The binder covered a helical face of the target, a KH domain-containing protein from Actinomycetota (the sequence may be one domain of it). This face combined greasy patches with basic residues, and an acidic stretch lay at one edge. KH domains are best known for binding single-stranded nucleic acids. Every judgement about binding below comes from a score predicted for the interface, and the structures were likewise computed; nothing was measured.

Target sequence: MGDAEKVERLVGYLVTEIVERPSDVTVTMVKNRPRRVLAEVRAAKQDMGRLIGRRGRTANAIRTLAQLVCDDDWIVEIEFLD

Starting design, an antibody Fv: VH: QVQLVQSGAEVKKPGSSVKVSCKASGGIFSFQRASWVRQAPGQGLEWMGWILPINGRTNYAQKFQGRVIITADESSNTAYMELNSLKSEDTAVYYCAKTGFRFDSDGDLLPVNALKIWGQGTMVTVSS VL: DIVLTQTPLSLPVSLGDQASISCRSSQSLLDSDGDNLLHWYLQKPGQSPKLLIYKASNRFSGVPDRFSGSGSGTDFTLKISRVEAEDLGVYFCSQDLGRPPVTFGAGTKLELK

Structure prediction before any mutation:
Amino acid sequence: MGDAEKVERLVGYLVTEIVERPSDVTVTMVKNRPRRVLAEVRAAKQDMGRLIGRRGRTANAIRTLAQLVCDDDWIVEIEFLD
Amino acid sequence: QVQLVQSGAEVKKPGSSVKVSCKASGGIFSFQRASWVRQAPGQGLEWMGWILPINGRTNYAQKFQGRVIITADESSNTAYMELNSLKSEDTAVYYCAKTGFRFDSDGDLLPVNALKIWGQGTMVTVSS
Amino acid sequence: DIVLTQTPLSLPVSLGDQASISCRSSQSLLDSDGDNLLHWYLQKPGQSPKLLIYKASNRFSGVPDRFSGSGSGTDFTLKISRVEAEDLGVYFCSQDLGRPPVTFGAGTKLELK
């Protein structure tokens, strides 16, 4: 299983557990640079505050967990989009 | 609610091996470290090692390096600990435990590195 | 290896007493994010250990507020403001800096006088 797929599985799980409208969640993986992966997370507008958290703490926790599932030299980015 | 259910008690002879299973129900198995901790009768807790199931990375306590093998099967949500070349001092209760995460009072996600959930323990007796 | 020294090893109490348990680490447990990676567990007789306090001072879900943790760096304390019968058992501190090995204190047995 590649690192992008691991990130997709983790982010998908966490976001679905957080939001009120899981059917509106999509996670799109973008890999256009070596050893770099971007997860684009789309969710209902009403769920964006919940995904970001106070002072961005929830989003940063998701990023930290996503980095842990990858090899050490990978750059993992996550964007939350309504 | 996540539960960890371990395989049953075992009686083993010195020099043999034991393999203990730990099946997770609920939660996310692949993304949380599965740790193994043992406790000899009347003694304290001794960490043996962990695995992160999604990438298969393991870390073992030096004392067990070369004797312990920790594996995970994502399809069955089961972690395994195999201890080889058993000695009488390996007589202990063997626990699996998992890290996790939680939501704080503000609703923010926090990773928890502590051993959040423990299995019921598996008694392994090593005697001639 | 990081050595955790718990004192006392045995703590006889009467119900209703305040109890205080110390854990001292041979190395600082403060990580780069400012978190103290010291955790407390209770093992009641015949049971598996259960998490009480994580990251020095955070009560785990369902843990009564009579339990409090404090300390930073190398010196940590668990306090029970009013001991109840269900609190009896062995308390372990543990560290997990993310590098092996994870270590535990020897335990403190909280028991009736």

HC and LC are the binder's heavy and light chains. Residues were numbered straight along each chain, not by an antibody scheme.

Two helical stretches of the target formed most of the site: K6 to I18, and T58 to V69. All the modelled contacts of the starting design came from HC. In CDR-H1, I28 rested on target Y13, F31 lay against target R9 and L10, and S30 hydrogen-bonded to target R9. In CDR-H2, I54 covered target K6 and V69, while HC R57 paired with the acidic residues D71 and D72 of the target. CDR-H3 supplied F101 against target Y13 and L14, F103 against target I18, and L109 against target L14, T58 and A61. Its acidic residues D104, D106 and D108 formed salt bridges with target R57. Framework residue HC E74 did the same with target R9.

## Mutant 1: HC G27M

The first parent was the starting design. Its G27, in CDR-H1, sat at the fringe of the interface, just reaching target Y13. The mutation put a long, flexible, hydrophobic side chain there.

The mutant was predicted to bind more weakly, and the parent was kept. The model no longer settled on a reliable placement for the complex, so no new contacts can be described. Glycine has no side chain, and the added bulk of methionine was probably hard to fit beside Y13.

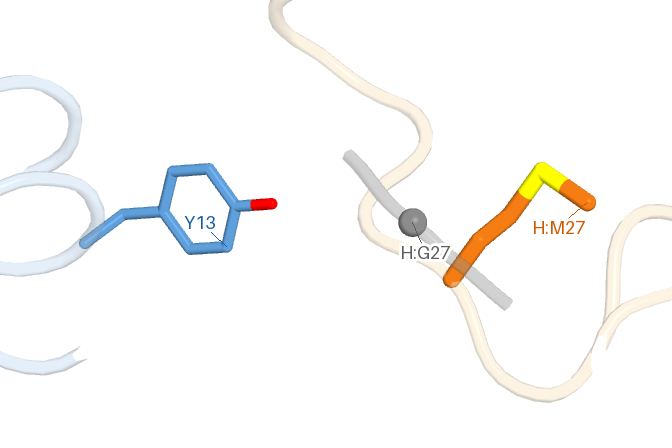
HC G27M beside target Y13, with the old side chain in gray, the new one in orange and the target residue in blue. Here and below, any dashes link polar atoms that lie close in one sampled model; the discussion ignores those that don't recur across predictions.

## Mutant 2: HC G27N

The same glycine, with its marginal contact to target Y13, was replaced by asparagine, which is smaller than methionine and polar.

This mutation was also disfavored by the calculation, and the parent did not change. Again the complex had no dependable modelled arrangement. Since a polar and a hydrophobic replacement both fell behind, size is a likelier common problem than polarity.

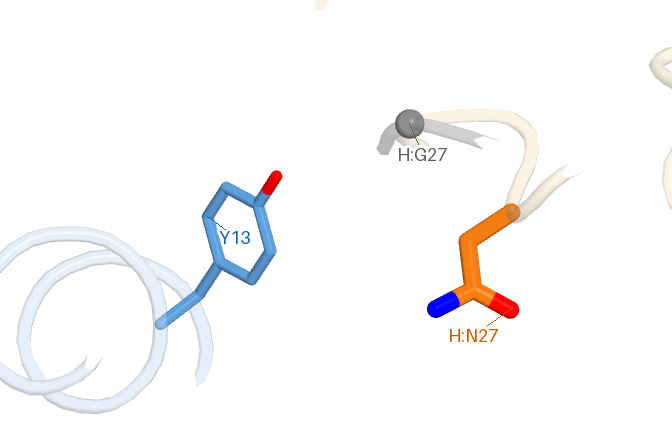
HC G27N laid onto the parent's pose, with target Y13.

## Mutant 3: HC L52F

L52 in CDR-H2 touched target L68 only lightly. Phenylalanine kept the position hydrophobic but made it larger and aromatic.

The modelled interface deteriorated, and the parent stayed in place. No trustworthy pose was obtained, so the fate of the L68 contact is unknown. The bulkier ring may have been too large for the space available.

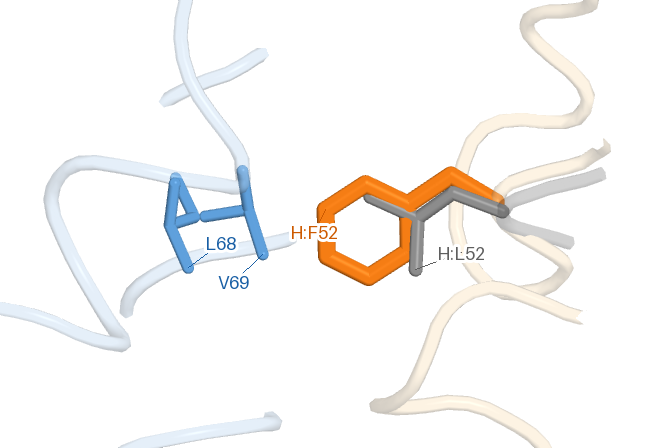
HC L52F near target L68 and V69.

## Mutant 4: HC G27L/I28S/I54R/L109N

This mutant changed several contact residues together. G27 grazed target Y13, and I28 lay against the same tyrosine. I54 covered target K6 and V69. L109, in CDR-H3, rested on target L14, T58 and A61, and its backbone hydrogen-bonded to T58.

The combination came out behind the parent in the prediction, and none of it was carried forward. The model gave no firm placement. One plausible problem is that I54R brought a positive charge toward basic K6, but the mutations were not separated here, so the loss cannot be assigned to any one of them.

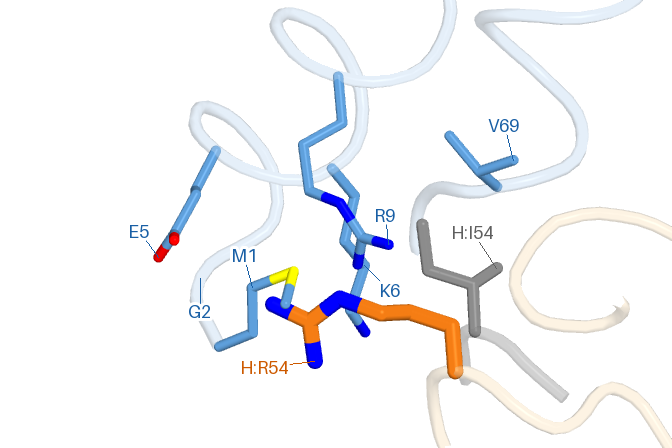
HC I54R laid onto the parent's pose, with target M1, G2, E5, K6, R9 and V69.

## Mutant 5: HC G27S/F31L/F103Y/D108G

Here G27 again had its slight contact with target Y13. F31 lay against target R9 and L10, and F103 against target I18. D108 was the most connected of the group: it touched target G53 and R57, formed a salt bridge with that arginine, and hydrogen-bonded to T58 and to the backbone of R54.

The mutant was predicted to bind more weakly, so the parent remained. No reliable arrangement emerged from the model. D108G removed a negative charge that had faced basic target residues, which may have contributed, though the result belongs to the group as a whole.

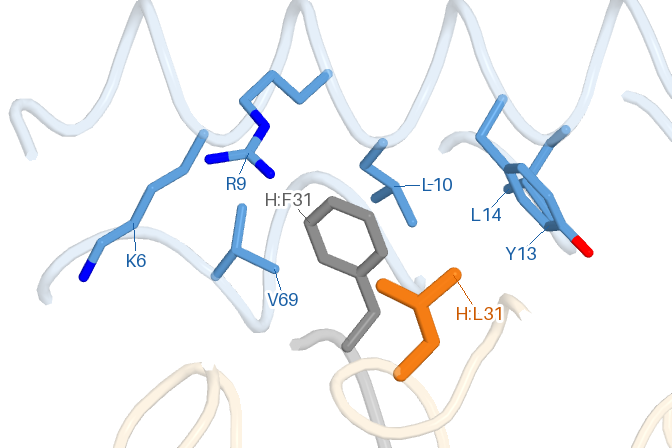
HC F31L near target K6, R9, L10, Y13, L14 and V69.

## Mutant 6: HC P111V

P111 in CDR-H3 made only glancing contact with target A61 and L65. Valine is also hydrophobic, but its side chain is branched and is not tied into a ring with the backbone.

The mutant was predicted to bind more tightly and became the new parent. V111 now lay firmly against A61 and L65, and the neighboring HC F101 also reached L65. Better hydrophobic contact with this patch is the likely reason.

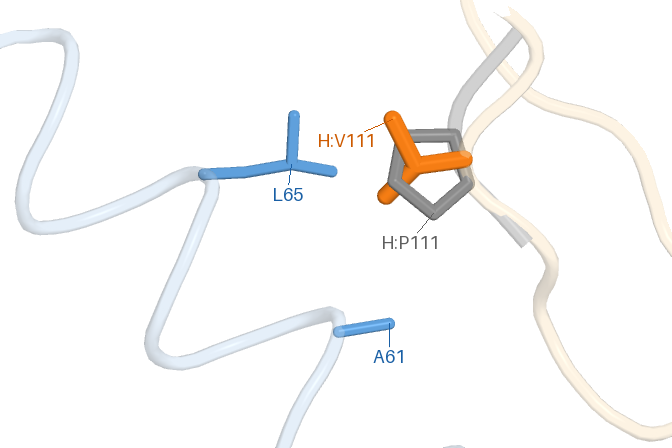
HC P111V against target A61 and L65.

## Mutant 7: HC R57E

In the parent carrying V111, HC R57 touched target D71 and formed salt bridges with D71 and D72. The mutation replaced this positive charge in CDR-H2 with a negative one.

The mutant came out far behind in the prediction, and HC R57 was retained. The model could not place the complex with confidence. Glutamate would be expected to repel the two aspartates that arginine had attracted.

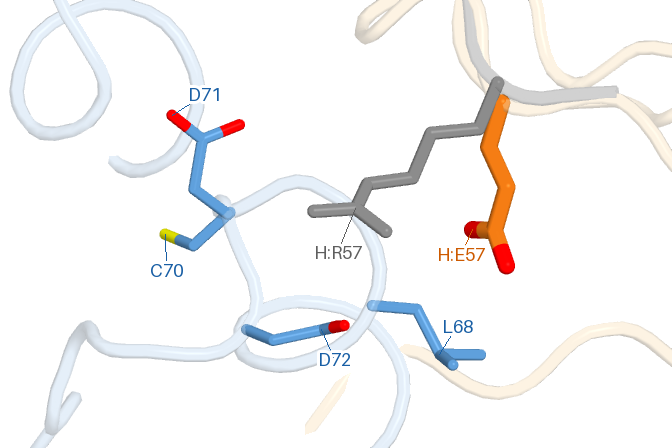
HC R57E laid onto the parent's pose, with target L68, C70, D71 and D72.

## Mutant 8: HC I28S

I28 in CDR-H1 rested on target Y13. Serine had already appeared here in a losing combination; this mutant tested it alone, exchanging a bulky hydrophobic residue for a small polar one.

The mutation was favored by the calculation, and S28 joined V111 in the parent. Serine still lay against Y13, so the listed contact does not explain the gain. A small polar residue may simply suit the edge of this tyrosine better.

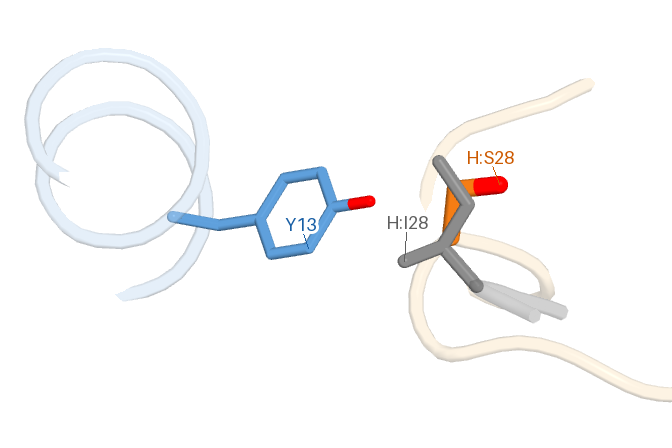
HC I28S beside target Y13.

## Mutant 9: HC S28T/R102K/V111P and LC L97T

S28 lay against target Y13, and V111 against target A61 and L65. HC R102 and LC L97 had no lasting contact with the target. V111P restored the proline of the starting design.

The modelled interface deteriorated badly, and the parent was unchanged. T28 still met Y13, but P111 kept only A61. Elsewhere, HC N55 lost target K6, HC L109 lost target L14, and HC D108 gave up its hydrogen bond to T58 while gaining contact with target R54. Weaker hydrophobic contact around position 111 may have mattered, but the combination does not isolate it.

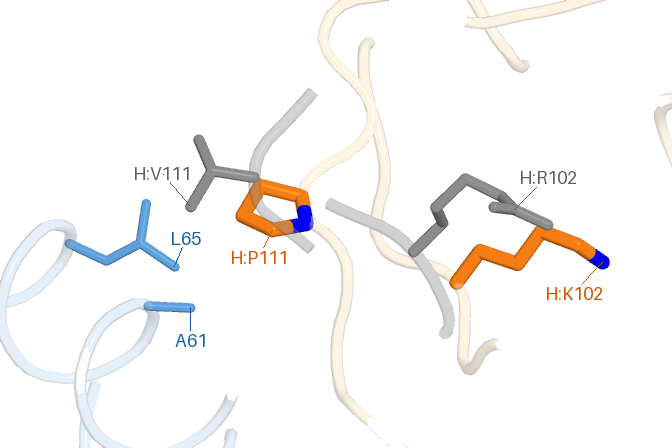
HC V111P and R102K, with target A61 and L65.

## Mutant 10: HC V111S

V111 lay against target A61 and L65. Serine is smaller and polar, and this time the position was changed alone.

The mutant was predicted to bind much more weakly, so valine stayed. The model found no secure arrangement. Serine offers little hydrophobic surface to A61 and L65, which probably accounts for much of the loss.

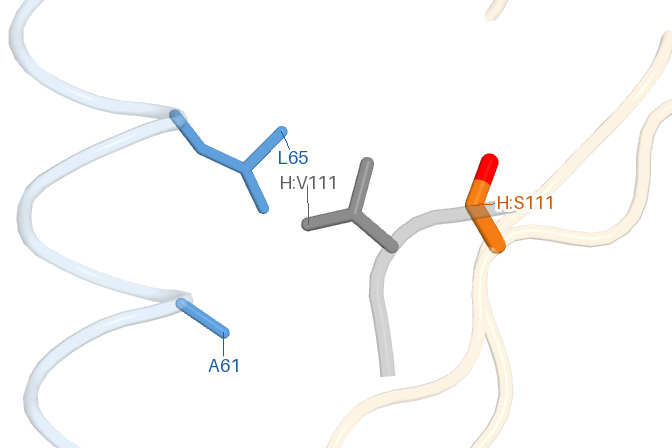
HC V111S near target A61 and L65.

## Mutant 11: HC A34N

A34, in CDR-H1, did not touch the target. Asparagine is larger and polar.

The mutant was predicted to bind more tightly, and N34 was added to the parent. N34 made no target contact of its own, but others shifted: HC I54 now met target R9, F103 met target E17, and L109 met target I62. In exchange, HC D106 lost its packing and salt bridge with target R54, and HC D108 its hydrogen bond to that residue's backbone. Any benefit was presumably indirect, and the contacts do not show how it arose.

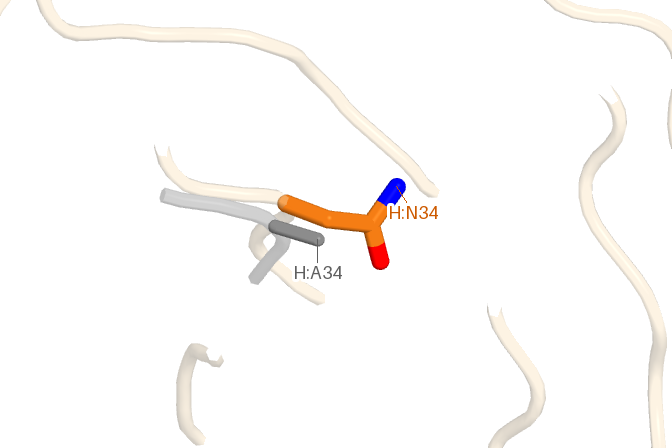
HC A34N, with no target residue close enough to be drawn.

## Mutant 12: HC N113D

N113 belonged to CDR-H3 but had no sustained contact with the target. Aspartate is close to asparagine in size and adds a negative charge.

The mutation was predicted to be harmful, and N113 was kept. D113 did not touch the target either, so the contacts leave the result unexplained. The new charge may have disturbed the binder itself.

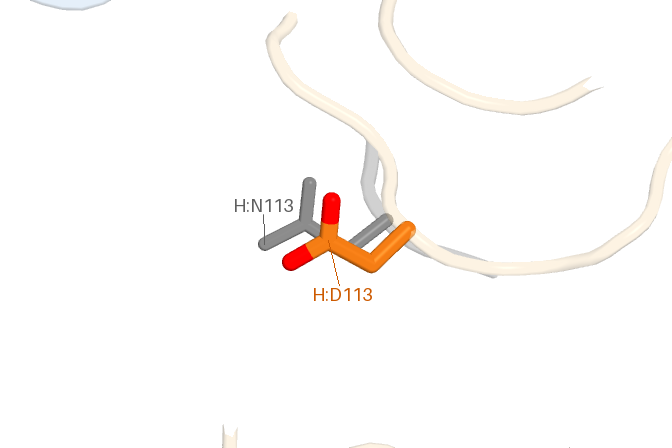
HC N113D, with no target residue close enough to be drawn.

## Mutant 13: HC L115M

L115, toward the end of CDR-H3, was likewise out of reach of the target. Methionine is of similar size and also hydrophobic.

The mutation was predicted to be harmless, with no real difference from the parent, which kept L115. M115 made no target contact. Such a conservative exchange away from the interface would be expected to change little.

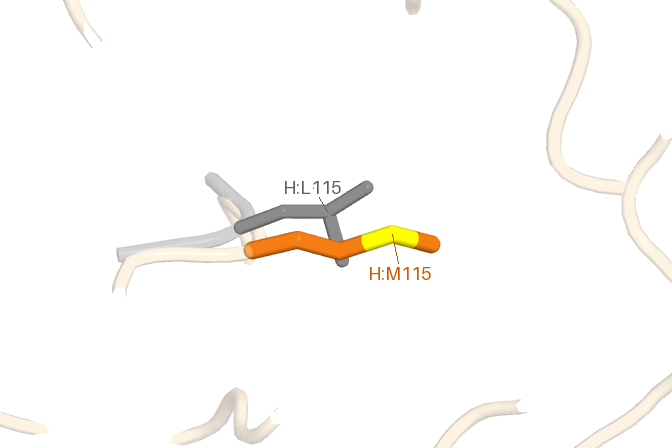
HC L115M, with no target residue close enough to be drawn.

## Mutant 14: HC G27I/S30I/F31H/F103G

G27 just reached target Y13, and S30 just reached target R9. F31 lay across target R9, L10 and Y13, while F103 rested on target E17 and I18. The mutant replaced both phenylalanines and placed isoleucine at the two small residues.

It was strongly disfavored by the calculation, and the parent stood. No believable pose was recovered. Losing two large aromatic side chains from the interface is a likely cause, although the separate effects remain unknown.

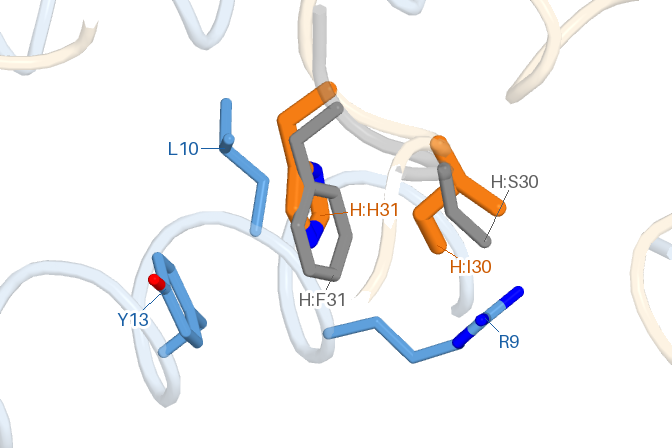
HC F31H and S30I laid onto the parent's pose, with target R9, L10 and Y13.

## Mutant 15: HC Q32E/R57K/L115M and LC L97T

HC R57 was the only one of these residues touching the target: it paired with D71 and D72 and hydrogen-bonded to the backbone of C70. HC Q32, HC L115 and LC L97 had no steady contact.

The mutant came out ahead in the prediction, and all its mutations entered the parent. K57 lost the listed contacts of arginine, and the other new residues made none. Lysine does keep the positive charge near the aspartates, but the contacts do not explain the gain. L115M had made no difference alone, so it probably was not the source; the other mutations were not separated.

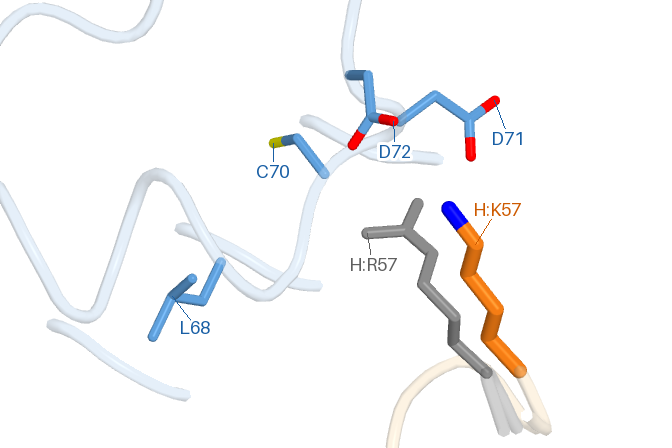
HC R57K near target L68, C70, D71 and D72.

## Mutant 16: LC D33N

D33 in CDR-L1 was away from the target. Asparagine removed its negative charge while nearly preserving its size.

The modelled interface neither improved nor deteriorated appreciably, and the parent kept D33. N33 also made no target contact, which fits the neutral result.

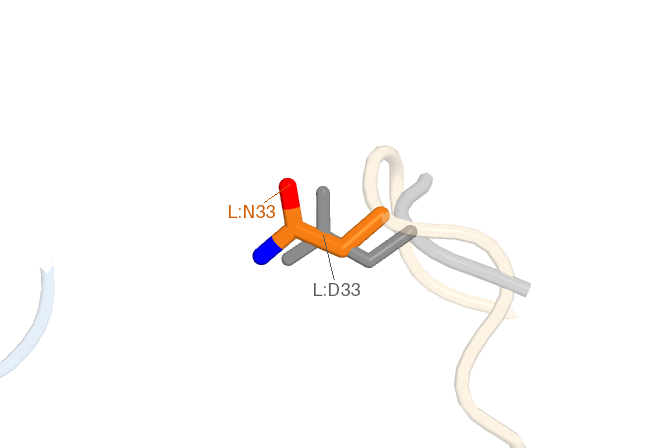
LC D33N, with no target residue close enough to be drawn.

## Mutant 17: HC R102A

R102 in CDR-H3 sat between two contacting phenylalanines in sequence but had no lasting target contact itself. Alanine removed its length and charge.

The calculation gave the mutant about the same standing as the parent, which was retained. A102 made no target contact, so this arginine appeared to contribute little to the predicted interface.

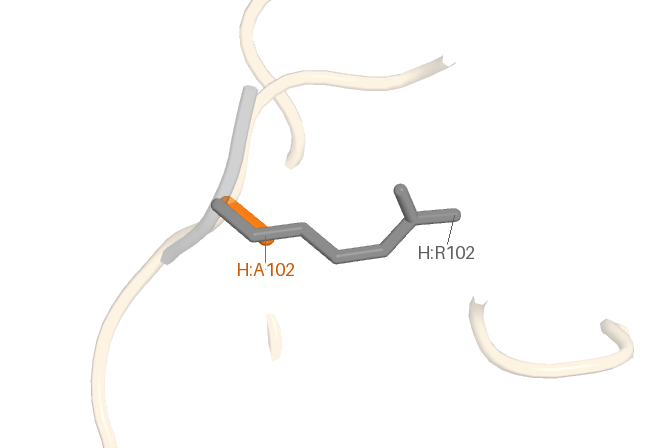
HC R102A, with no target residue close enough to be drawn.

## Mutant 18: HC G27I/S28W/I54E/V111L

G27 lightly touched target Y13, and S28 lay against it. I54 covered target K6, R9 and V69, and V111 rested on target A61, T64 and L65. The mutant enlarged three of these side chains and made the fourth acidic.

It was predicted to bind far more weakly, and the parent survived intact. The model reached no reliable placement. Added bulk at several close positions may have been difficult to accommodate, but no single mutation can be blamed.

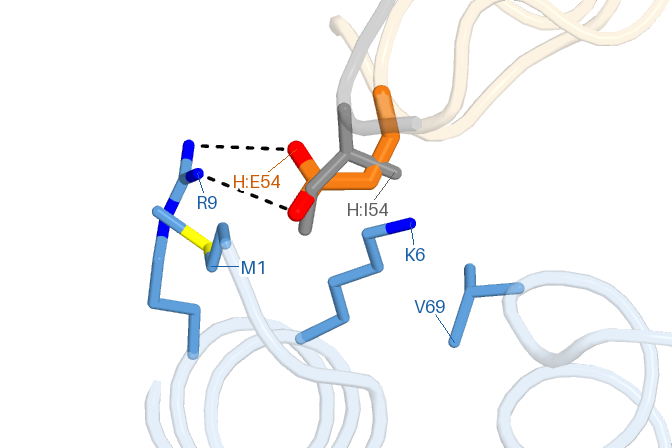
HC I54E near target M1, K6, R9 and V69.

## The overall best design

Mutant 15 was the overall best. It carried HC I28S, Q32E, A34N, R57K, P111V and L115M, with LC L97T, and was predicted to bind far more tightly than the starting design.

Final design: VH: QVQLVQSGAEVKKPGSSVKVSCKASGGSFSFERNSWVRQAPGQGLEWMGWILPINGKTNYAQKFQGRVIITADESSNTAYMELNSLKSEDTAVYYCAKTGFRFDSDGDLLVVNAMKIWGQGTMVTVSS VL: DIVLTQTPLSLPVSLGDQASISCRSSQSLLDSDGDNLLHWYLQKPGQSPKLLIYKASNRFSGVPDRFSGSGSGTDFTLKISRVEAEDLGVYFCSQDTGRPPVTFGAGTKLELK

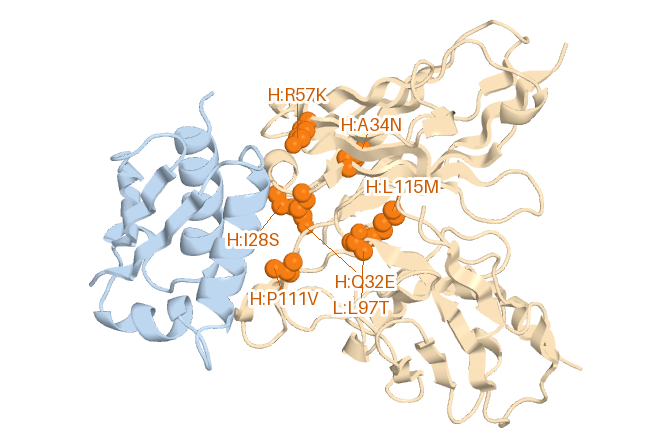
The whole final complex, with the target in pale blue, the binder in pale orange and the side chains that differ from the start as orange spheres.

## What this target wants from a binder

The predictions favor a hydrophobic HC surface laid across the two helical stretches. Position 111 gave the clearest lesson: valine suited target A61 and L65 better than proline, and serine was much worse. Leucine failed there only within a group, so its own effect is unknown.

F31, F101 and F103 carried the aromatic contacts, with I54 and L109 adding aliphatic ones. Replacements at 31, 54, 103 and 109 lost only in combinations, so keeping the original residues is a cautious choice, not a proven need. At position 52, leucine was favored over phenylalanine.

Near target Y13, the predictions favor small residues: glycine at 27 and serine at 28. Methionine and asparagine at 27 each lost alone. HC S30 and E74 kept polar contacts with target R9 in the final model.

Facing target D71 and D72, an acidic residue at HC 57 is best avoided. Arginine served well, and lysine was accepted within a winning group, so the arginine salt bridges were not indispensable.

Residues away from the target still deserve care. N34 helped and D113 hurt without touching it, whereas HC L115M, HC R102A and LC D33N changed little.